The binder covers a largely nonpolar surface of a Chloroflexota transposase IS200-like domain-containing protein, formed by several loops and adjoining helices and bordered by charged side chains.

Target sequence: METLRITDDACLYFLTYSVIEWLPVFVAEEPCCIITDSLNYCHRNRHLRISGFVIMPTHLHLIVFDAEFDNKRLAQTLTDMRKFTGHKLLVYSQQHLPAAFATTMQKTSRADRDNQFWQQGRHAEAIYGRDFFAEKLGYLHDNPRRKGLVWEPTQWRFSSAAYWLAEPPGSSDVILTAVEW

Starting design, a 92-residue minibinder: MRRRRRSRSEEEERRRRELLNMVLMLLRFIEHEGKGILSDDLYAKFKARGRKLLEDYARGVDVEENKHKVYEAWLELYLAMREERRRRRRRR

Structure prediction before any mutation:
């Protein structure tokens, strides 16, 4: 497992991406795998590093950074990932979900076809220290339990919780990177 | 490419497990999040619908058709909860 040391003035980012109109797209495996496959592609090819994730029915949370803390490269990677996953998830919804999903996506989105899946805006929060990182990671992992989807955080497959918290460590569908503060 | 090939029975079982998980997740979500927001009548309606989906699963129904029905139930639940939240805000 990769471990990277944070440099002076660098930070990680806590992100939330929500589906337009809070449509509950992520209740089956394939939509979640579109996300995890894209995250792993970006890890391998775009210098993306992921320290935590959870995919909820209507949104996802990530803790990410660029492997060299290049924030301009990170922003471009995330922009490209949103465009790619948004397109694939719209197509998936048209092909496999009740018609109301794709219809709502198309009716509610503006004329900007590149933005028909994800809600406008990007909720990013900088993480500079170990204590705040632990707080945000804990919040992220507890989300499925708090919403009653599982009894314990480690039971949610599309989460980093099993990998970090279970004894013995569970698997993760996303390649994870540890940070030393 | 060293993975063992999945038989039709093994693939069908994987798809059935996914369907079960979707139905159980729906039922837990109704009880946890829906109860605090939905009227008693709507709560009972969605609980009954989720229970029927679980019964259908137990009878060995077509997986893809029932995944579609589970998605319909999830969507209708979210729309009902959203409408109730909008009504609360309008009473201001």
């Amino acid at each position: 497992m990769e471990t990277l040391r944070i440099t002076d003035d660098a930070c990680l980012y806590f992100l939330t991406y929500s589906v337009i109109e809070w449509l509950p797209v992520f209740v089956a495996e394939e939509p979640c795998c579109i996300i995890t496959d894209s995250l792993n592609y970006c890890h391998r090819n775009r210098h993306l590093r992921i320290s935590g994730f959870v995919i909820m029915p209507t949104h996802l949370h990530l803790i990410v950074f660029d492997a060299e803390f290049d924030n301009k490269r990170l922003a471009q990677t995330l922009t490209d990932m949103r465009k790619f996953t948004g397109h694939k998830l719209l197509v998936y919804s048209q092909q496999h979900l009740p018609a109301a999903f794709a219809t709502t996506m198309q009716k509610t989105s503006r004329a900007d076809r590149d933005n028909q899946f994800w809600q406008q805006g990007r909720h990013a929060e900088a993480i500079y220290g170990r204590d705040f990182f632990a707080e945000k990671l804990g919040y992220l992992h507890d989300n499925p339990r708090r919403k009653g989807l599982v009894w314990e955080p480690t039971q949610w497959r599309f989460s980093s919780a099993a990998y970090w918290l279970a004894e013995p460590p569970g698997s993760s569908d996303v390649i994870l990177t540890a940070v030393e503060w | 490419m060293r993975r063992r090939r999945r038989s039709r029975s093994e693939e069908e079982e994987r798809r059935r497990r996914e369907l079960l998980n979707m139905v159980l997740m729906l039922l837990r979500f109704i009880e946890h999040e829906g109860k605090g927001i939905l009227s008693d009548d709507l709560y009972a309606k969605f609980k009954a619908r989720g229970r029927k989906l679980l019964e259908d699963y137990a009878r060995g129904v077509d997986v893809e058709e029932n995944k579609h029905k589970v998605y319909e139930a999830w969507l209708e639940l979210y729309l009902a909860m959203r409408e109730e939240r909008r009504r609360r805000r309008r009473r201001r």

Structures and effects on binding are all computed, so they are plausible estimates rather than measurements. Numbered residues are the binder's unless marked as the target's. The binder docks through helix 1 and helix 3, and each mutant is compared with the working design, the best so far.

## Mutant 1

The swaps are arginine 14 to valine and tyrosine 71 to arginine. Arg14 pairs with target Glu29. Tyr71 lies among target Val25, Val27, Ala28, Leu97, Pro98 and Phe101, hydrogen-bonding to the backbone of Val25 and Ala28 there. Swap these in and predicted binding is far weaker. No reliable pose emerges, perhaps because a charge replaces a well-enclosed ring as a salt bridge disappears.

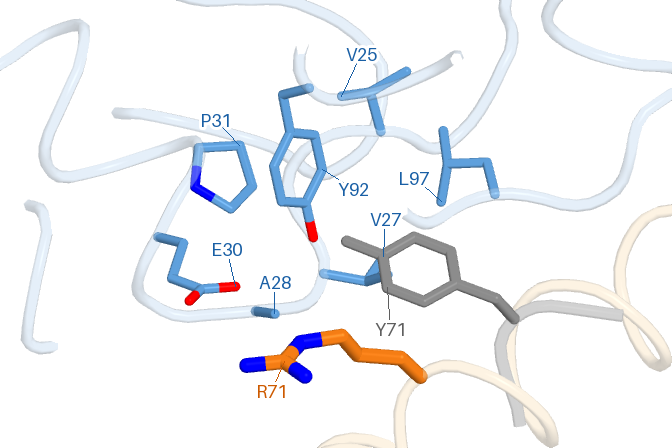
Tyrosine 71 to arginine near target Val25, Val27, Ala28 and Leu97, with the old side chain gray, the new one orange and target residues blue. Here and below, any dashes link polar atoms that lie close in one sampled model; only those that persist from model to model count as bonds in the text.

## Mutant 2

This mutant changes glutamate 18 to leucine, glutamate 33 to leucine and leucine 75 to valine. Glu18 hydrogen-bonds to the backbone of target Glu29, Glu33 pairs with target Lys147, and Leu75 touches target Ala100 and Phe101. Versus the working design, it is predicted to bind much worse. Its placement is uncertain; lost polar bonds and valine's shorter reach could both contribute.

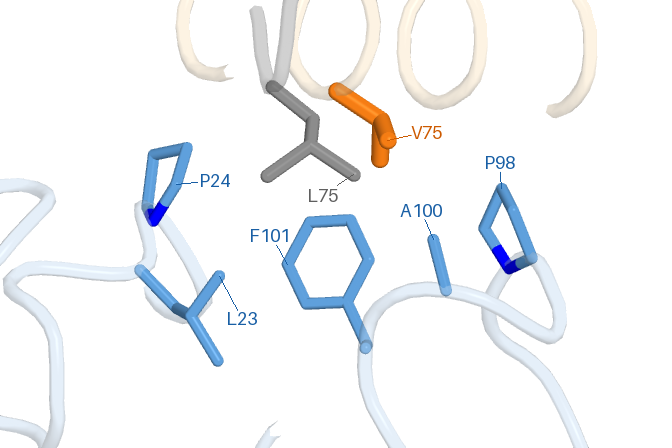
Leucine 75 to valine near target Ala100 and Phe101.

## Mutant 3

The swaps are histidine 32 to tryptophan, glutamate 33 to tryptophan and tyrosine 78 to phenylalanine. His32 touches target Lys147 and Gly148, Glu33 pairs with that lysine, and Tyr78 meets target Pro24 and Thr58. The combination is unfavorable for predicted binding. Phe78 keeps its partners, while Trp32 retains only target Gly148 and Trp33 trades the salt bridge for a backbone hydrogen bond. Bulky rings may suit this polar edge poorly.

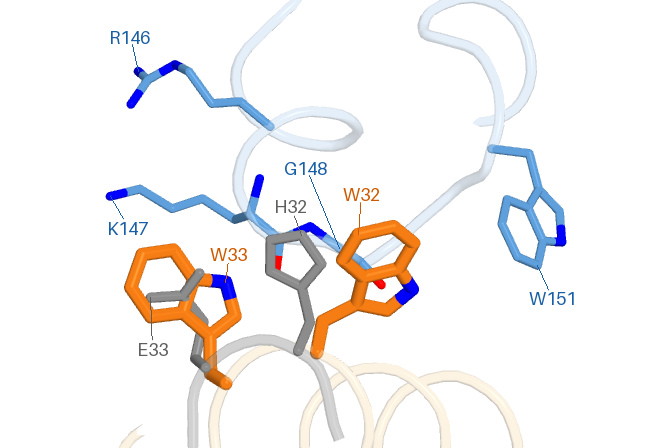
Histidine 32 and glutamate 33, each to tryptophan, near target Lys147 and Gly148.

## Mutant 4

This mutant changes phenylalanine 29 to leucine and tyrosine 78 to leucine. Phe29 rests on target Leu149, and Tyr78 on target Pro24 and Thr58. Bearing these swaps, the binder has roughly unchanged predicted strength. Leu29 loses steady contact and Leu78 keeps only the proline, suggesting that neither ring is essential.

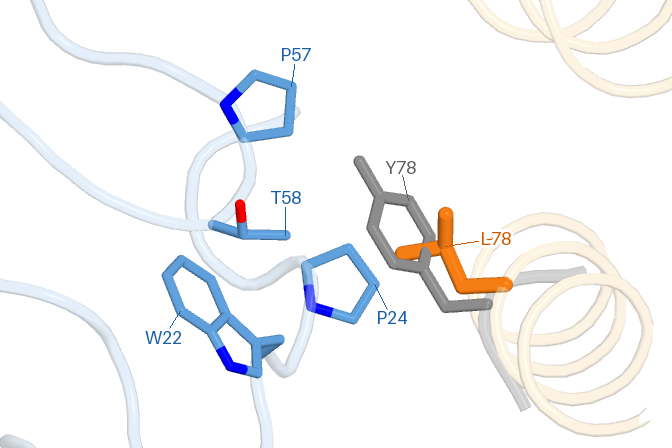
Tyrosine 78 to leucine near target Pro24 and Thr58.

## Mutant 5

The swaps are leucine 75 to alanine, beside target Ala100 and Phe101, and arginine 82 to histidine, where the arginine makes a salt bridge and backbone hydrogen bond with target Glu21. Their effect is to lower predicted affinity sharply. His82 scarcely reaches the glutamate, Ala75 keeps only target Phe101, and Tyr71 loses part of its grip. The shorter side chains probably loosen helix 3.

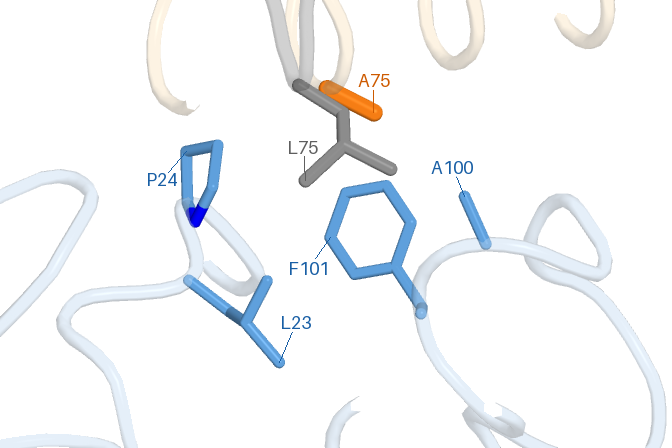
Leucine 75 to alanine near target Ala100 and Phe101.

## Mutant 6

This mutant combines arginine 28 to phenylalanine with tyrosine 78 to phenylalanine. Arg28 touches target Leu149 and hydrogen-bonds to its backbone; Tyr78 meets target Pro24 and Thr58. With these in, the binder is predicted to bind about as before. Phe78 keeps its contacts, and Phe28 spreads across target Gly148 through Trp151, possibly offsetting the lost hydrogen bond.

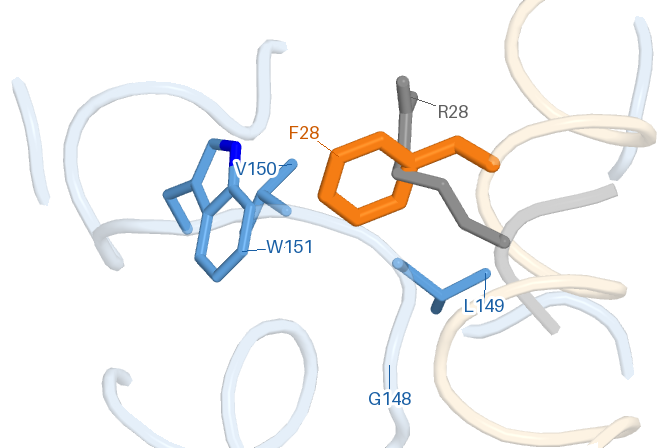
Arginine 28 to phenylalanine near target Gly148, Leu149, Val150 and Trp151.

## Mutant 7

The swaps are arginine 5 to lysine, in a loop, and lysine 67 to phenylalanine, in helix 3. Neither original residue steadily touches the target. Versus the working design, the mutant is predicted to bind better. Lys5 makes no lasting contact, whereas Phe67 settles against target Ala28 and Leu97, so the likelier cause is extended nonpolar packing beside Tyr71. Both swaps are carried forward.

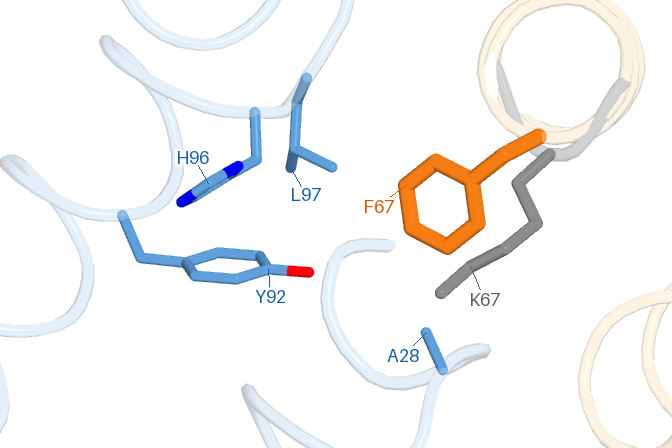
Lysine 67 to phenylalanine near target Ala28 and Leu97.

## Mutant 8

This mutant changes histidine 32 to asparagine, phenylalanine 67 to histidine and leucine 75 to phenylalanine. The outgoing residues touch target Lys147 and Gly148, target Ala28 and Leu97, and target Phe101, respectively. The set is unfavorable for modelled binding. Asn32 hydrogen-bonds to the backbone of target Gly148 and Phe75 adds target Leu23 and Ala100, but His67 only grazes target Ala28. Lost packing at 67 may outweigh the additions.

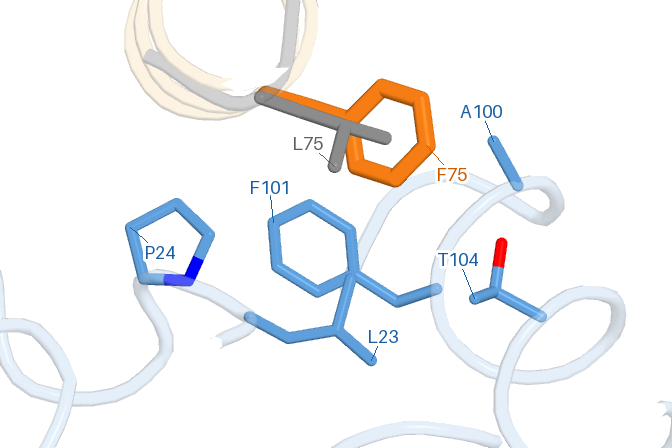
Leucine 75 to phenylalanine near target Leu23, Ala100 and Phe101.

## Mutant 9

The swaps are arginine 14 to glutamine and leucine 75 to lysine. Arg14 pairs with target Glu29, and Leu75 rests on target Phe101. Bearing both, the binder is expected to bind far less strongly. No dependable pose is found. Glutamine cannot form the salt bridge, and lysine presumably brings charge into nonpolar surroundings.

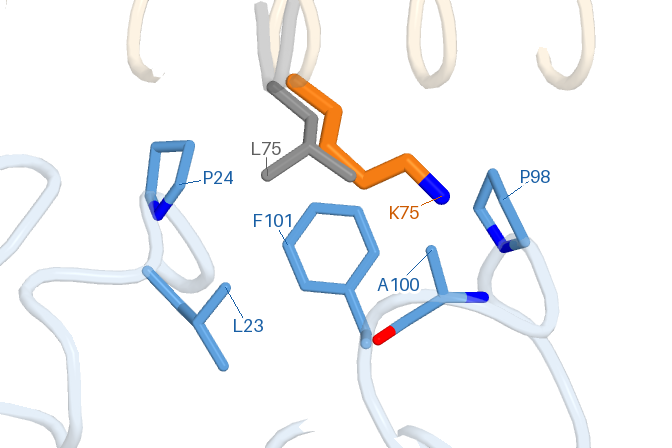
Leucine 75 to lysine, laid onto the earlier design's pose, near target Pro24, Ala100 and Phe101.

## Mutant 10

This mutant changes glutamate 18 to isoleucine, tyrosine 71 to phenylalanine and leucine 75 to phenylalanine. Glu18 and Tyr71 hydrogen-bond to target backbone, at Glu29 and at Val25 and Ala28 respectively; Leu75 touches target Phe101. Together the swaps greatly lower predicted affinity. The pose is unreliable, plausibly because the side chains at 18 and 71 can no longer hydrogen-bond.

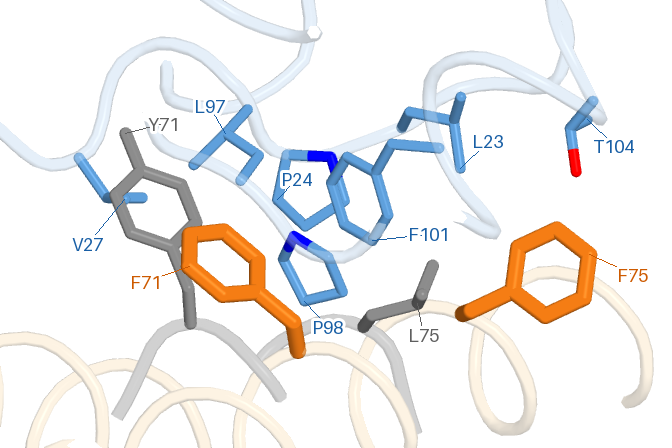
Tyrosine 71 and leucine 75, each to phenylalanine, near target Val27, Leu97 and Phe101.

## Mutant 11

The swaps are methionine 25 to glutamine, phenylalanine 67 to asparagine and tyrosine 71 to proline. Met25 touches target Val27, Leu149 and Trp156, while both rings contact target Ala28 and Leu97. Swap these in and the modelled binder ends up much weaker. Gln25 keeps only target Trp156, Asn67 disengages, and Pro71 retains only target Val27 and Leu97. Central packing is depleted, and proline may also distort helix 3.

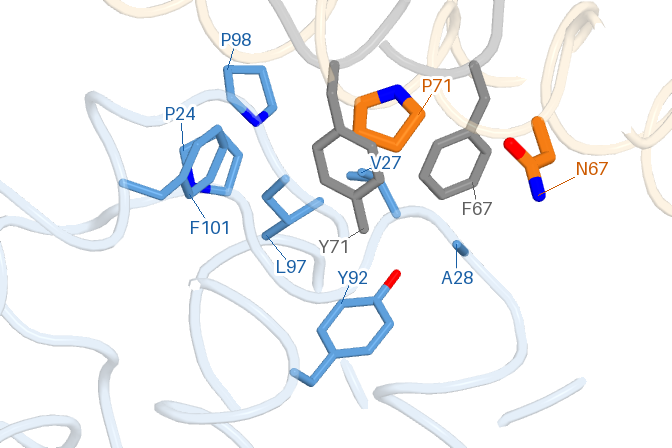
Tyrosine 71 to proline and phenylalanine 67 to asparagine near target Val27, Ala28 and Leu97.

## Mutant 12

This mutant changes arginine 8 to proline, histidine 32 to asparagine and leucine 75 to histidine. Arg8 has no steady partner, His32 touches target Lys147 and Gly148, and Leu75 touches target Phe101. Versus the working design, it is predicted to bind about equally well. Pro8 stays clear, Asn32 hydrogen-bonds to the backbone of target Gly148, and His75 meets target Leu23, Pro24 and Phe101. Position 75 apparently accepts a modest polar ring.

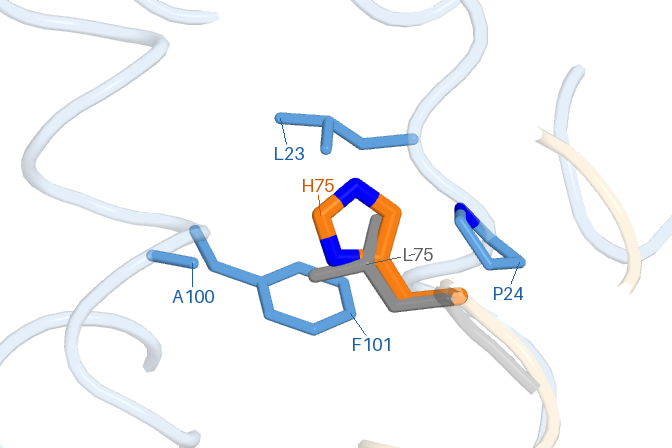
Leucine 75 to histidine near target Leu23, Pro24 and Phe101.

## Mutant 13

The swaps are histidine 68 to glutamate, tyrosine 71 to leucine and leucine 75 to valine. His68 hydrogen-bonds to the backbone of target His96 and touches target Leu97, Tyr71 bridges target Val27 and Pro98, and Leu75 meets target Phe101. The set is highly unfavorable for predicted binding. Val75 touches target Pro98 and Phe101, but Glu68 and Phe67 disengage and Leu71 keeps only target Leu97. Leucine probably cannot replace tyrosine's reach and hydrogen bonds.

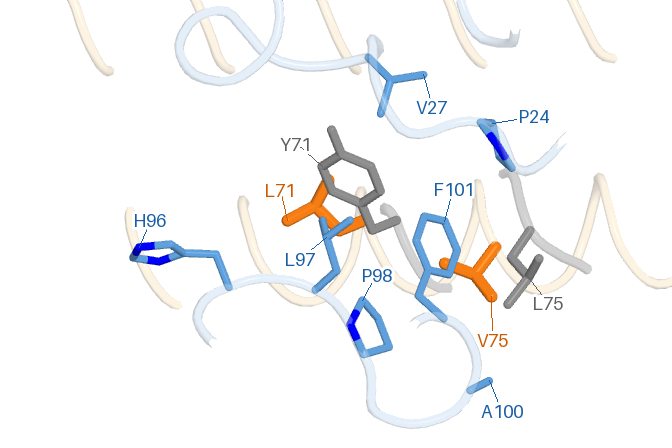
Tyrosine 71 to leucine and leucine 75 to valine near target Leu97, Pro98 and Phe101.

## Mutant 14

This mutant changes glutamate 18 to aspartate, arginine 28 to tyrosine and asparagine 66 to leucine. Glu18 and Arg28 hydrogen-bond to the backbone of target Glu29 and Leu149, respectively; Asn66 has no steady partner. Bearing these swaps, the binder is predicted to bind more strongly. Asp18 keeps its hydrogen bond, despite the nearby like charge, and adds target Ala28. Tyr28 covers target Gly148, Leu149 and Val150, while Leu66 stays clear. Closer packing may help, though similar coverage by Phe28 brought no evident gain. All three swaps are carried forward.

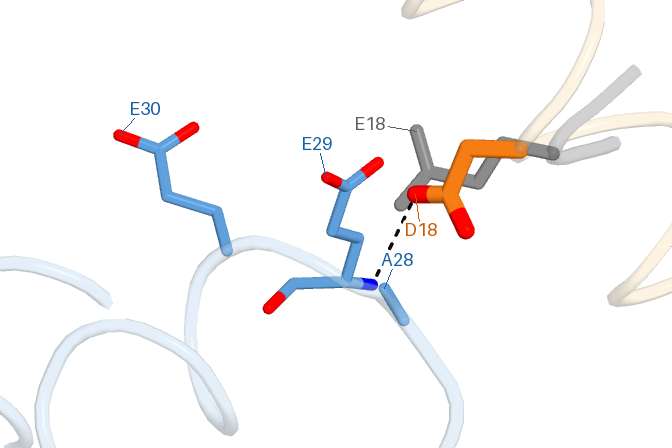
Glutamate 18 to aspartate near target Ala28, Glu29 and Glu30.

## Mutant 15

The swaps are arginine 3 to methionine, glutamate 33 to asparagine and tyrosine 78 to phenylalanine. Arg3 pairs with target Asp37, Glu33 touches target Lys147, and Tyr78 meets target Pro24, Pro57 and Thr58. They leave predicted affinity about unchanged. Met3 disengages, Asn33 hydrogen-bonds to the backbone of target Lys147, and Phe78 loses target Pro57. The surrendered contacts seem peripheral.

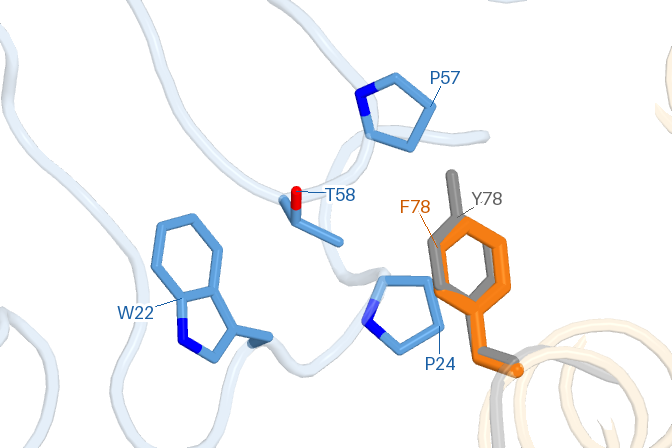
Tyrosine 78 to phenylalanine near target Pro24, Pro57 and Thr58.

## Mutant 16

This mutant changes arginine 2 to alanine and histidine 32 to asparagine. Arg2 has no steady partner, and His32 touches target Gly148. With both in, predicted binding roughly matches the working design. Asn32 keeps the glycine contact. Arg3 loses its salt bridge to target Asp37, which again appears dispensable.

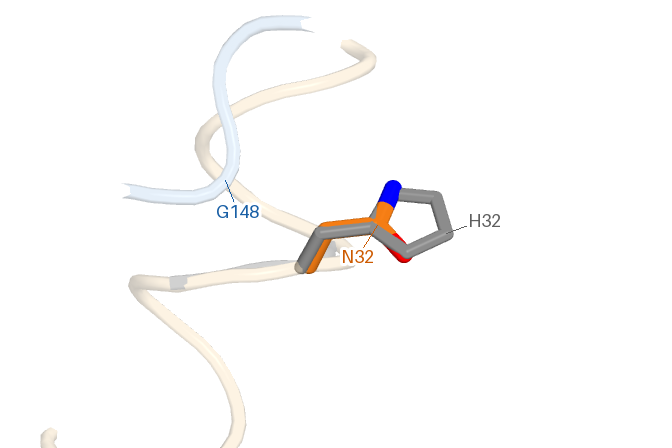
Histidine 32 to asparagine near target Gly148.

## Mutant 17

The swaps are aspartate 18 to phenylalanine and leucine 75 to methionine. Asp18 touches target Ala28 and hydrogen-bonds to the backbone of target Glu29; Leu75 meets target Phe101. Versus the working design, the mutant is predicted to bind far worse. Phe18 reaches target Val27, Trp156 and Phe158, and Met75 adds target Leu23 and Ala100, but the hydrogen bond is gone and the pose shifts. The ring may displace helix 1, as Met22 loses target Ala28 and Met25 loses target Val27.

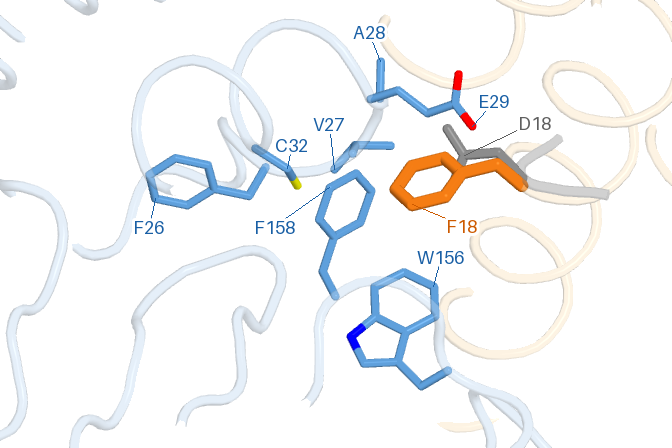
Aspartate 18 to phenylalanine, with the old binder laid onto the new pose, near target Val27, Glu29, Trp156 and Phe158.

## The final design

Mutant 14 is the best overall, with a confidently modelled interface and better predicted binding than the start. It carries Lys5, Asp18, Tyr28, Leu66 and Phe67.

Final sequence: MRRRKRSRSEEEERRRRDLLNMVLMLLYFIEHEGKGILSDDLYAKFKARGRKLLEDYARGVDVEELFHKVYEAWLELYLAMREERRRRRRRR

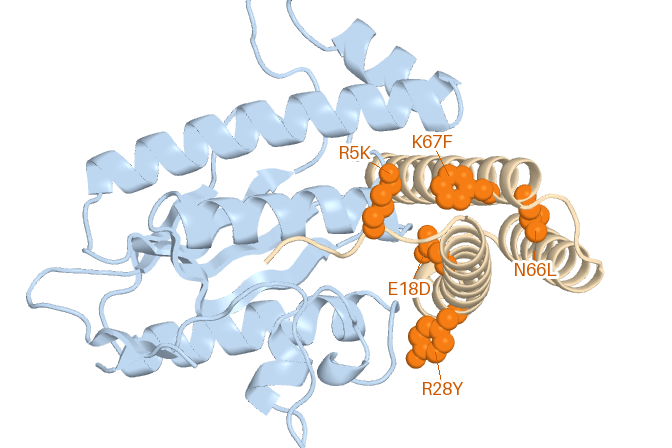
The final complex, with the target pale blue, the binder pale orange and side chains that differ from the start as orange spheres.

Because swaps always came in groups, individual preferences are inferred. The predictions favor tyrosine at 71, packing between target Val27 and Pro98 while hydrogen-bonding to backbone, flanked by phenylalanine at 67 and leucine, or possibly histidine, at 75. On helix 1, they favor Met22 and Met25 against target Val27, a short carboxylate at 18 for the backbone of target Glu29, and tyrosine at 28 over target Leu149. Arg14 and Arg82 complement target Glu29 and Glu21. Positions 29, 32, 33 and 78 tolerate some smaller side chains.

The predictions argue against replacing Tyr71, nonpolar residues at 18, alanine, valine or lysine at 75, and paired tryptophans at 32 and 33. Added bulk is best avoided where it costs a backbone hydrogen bond at 18 or 71.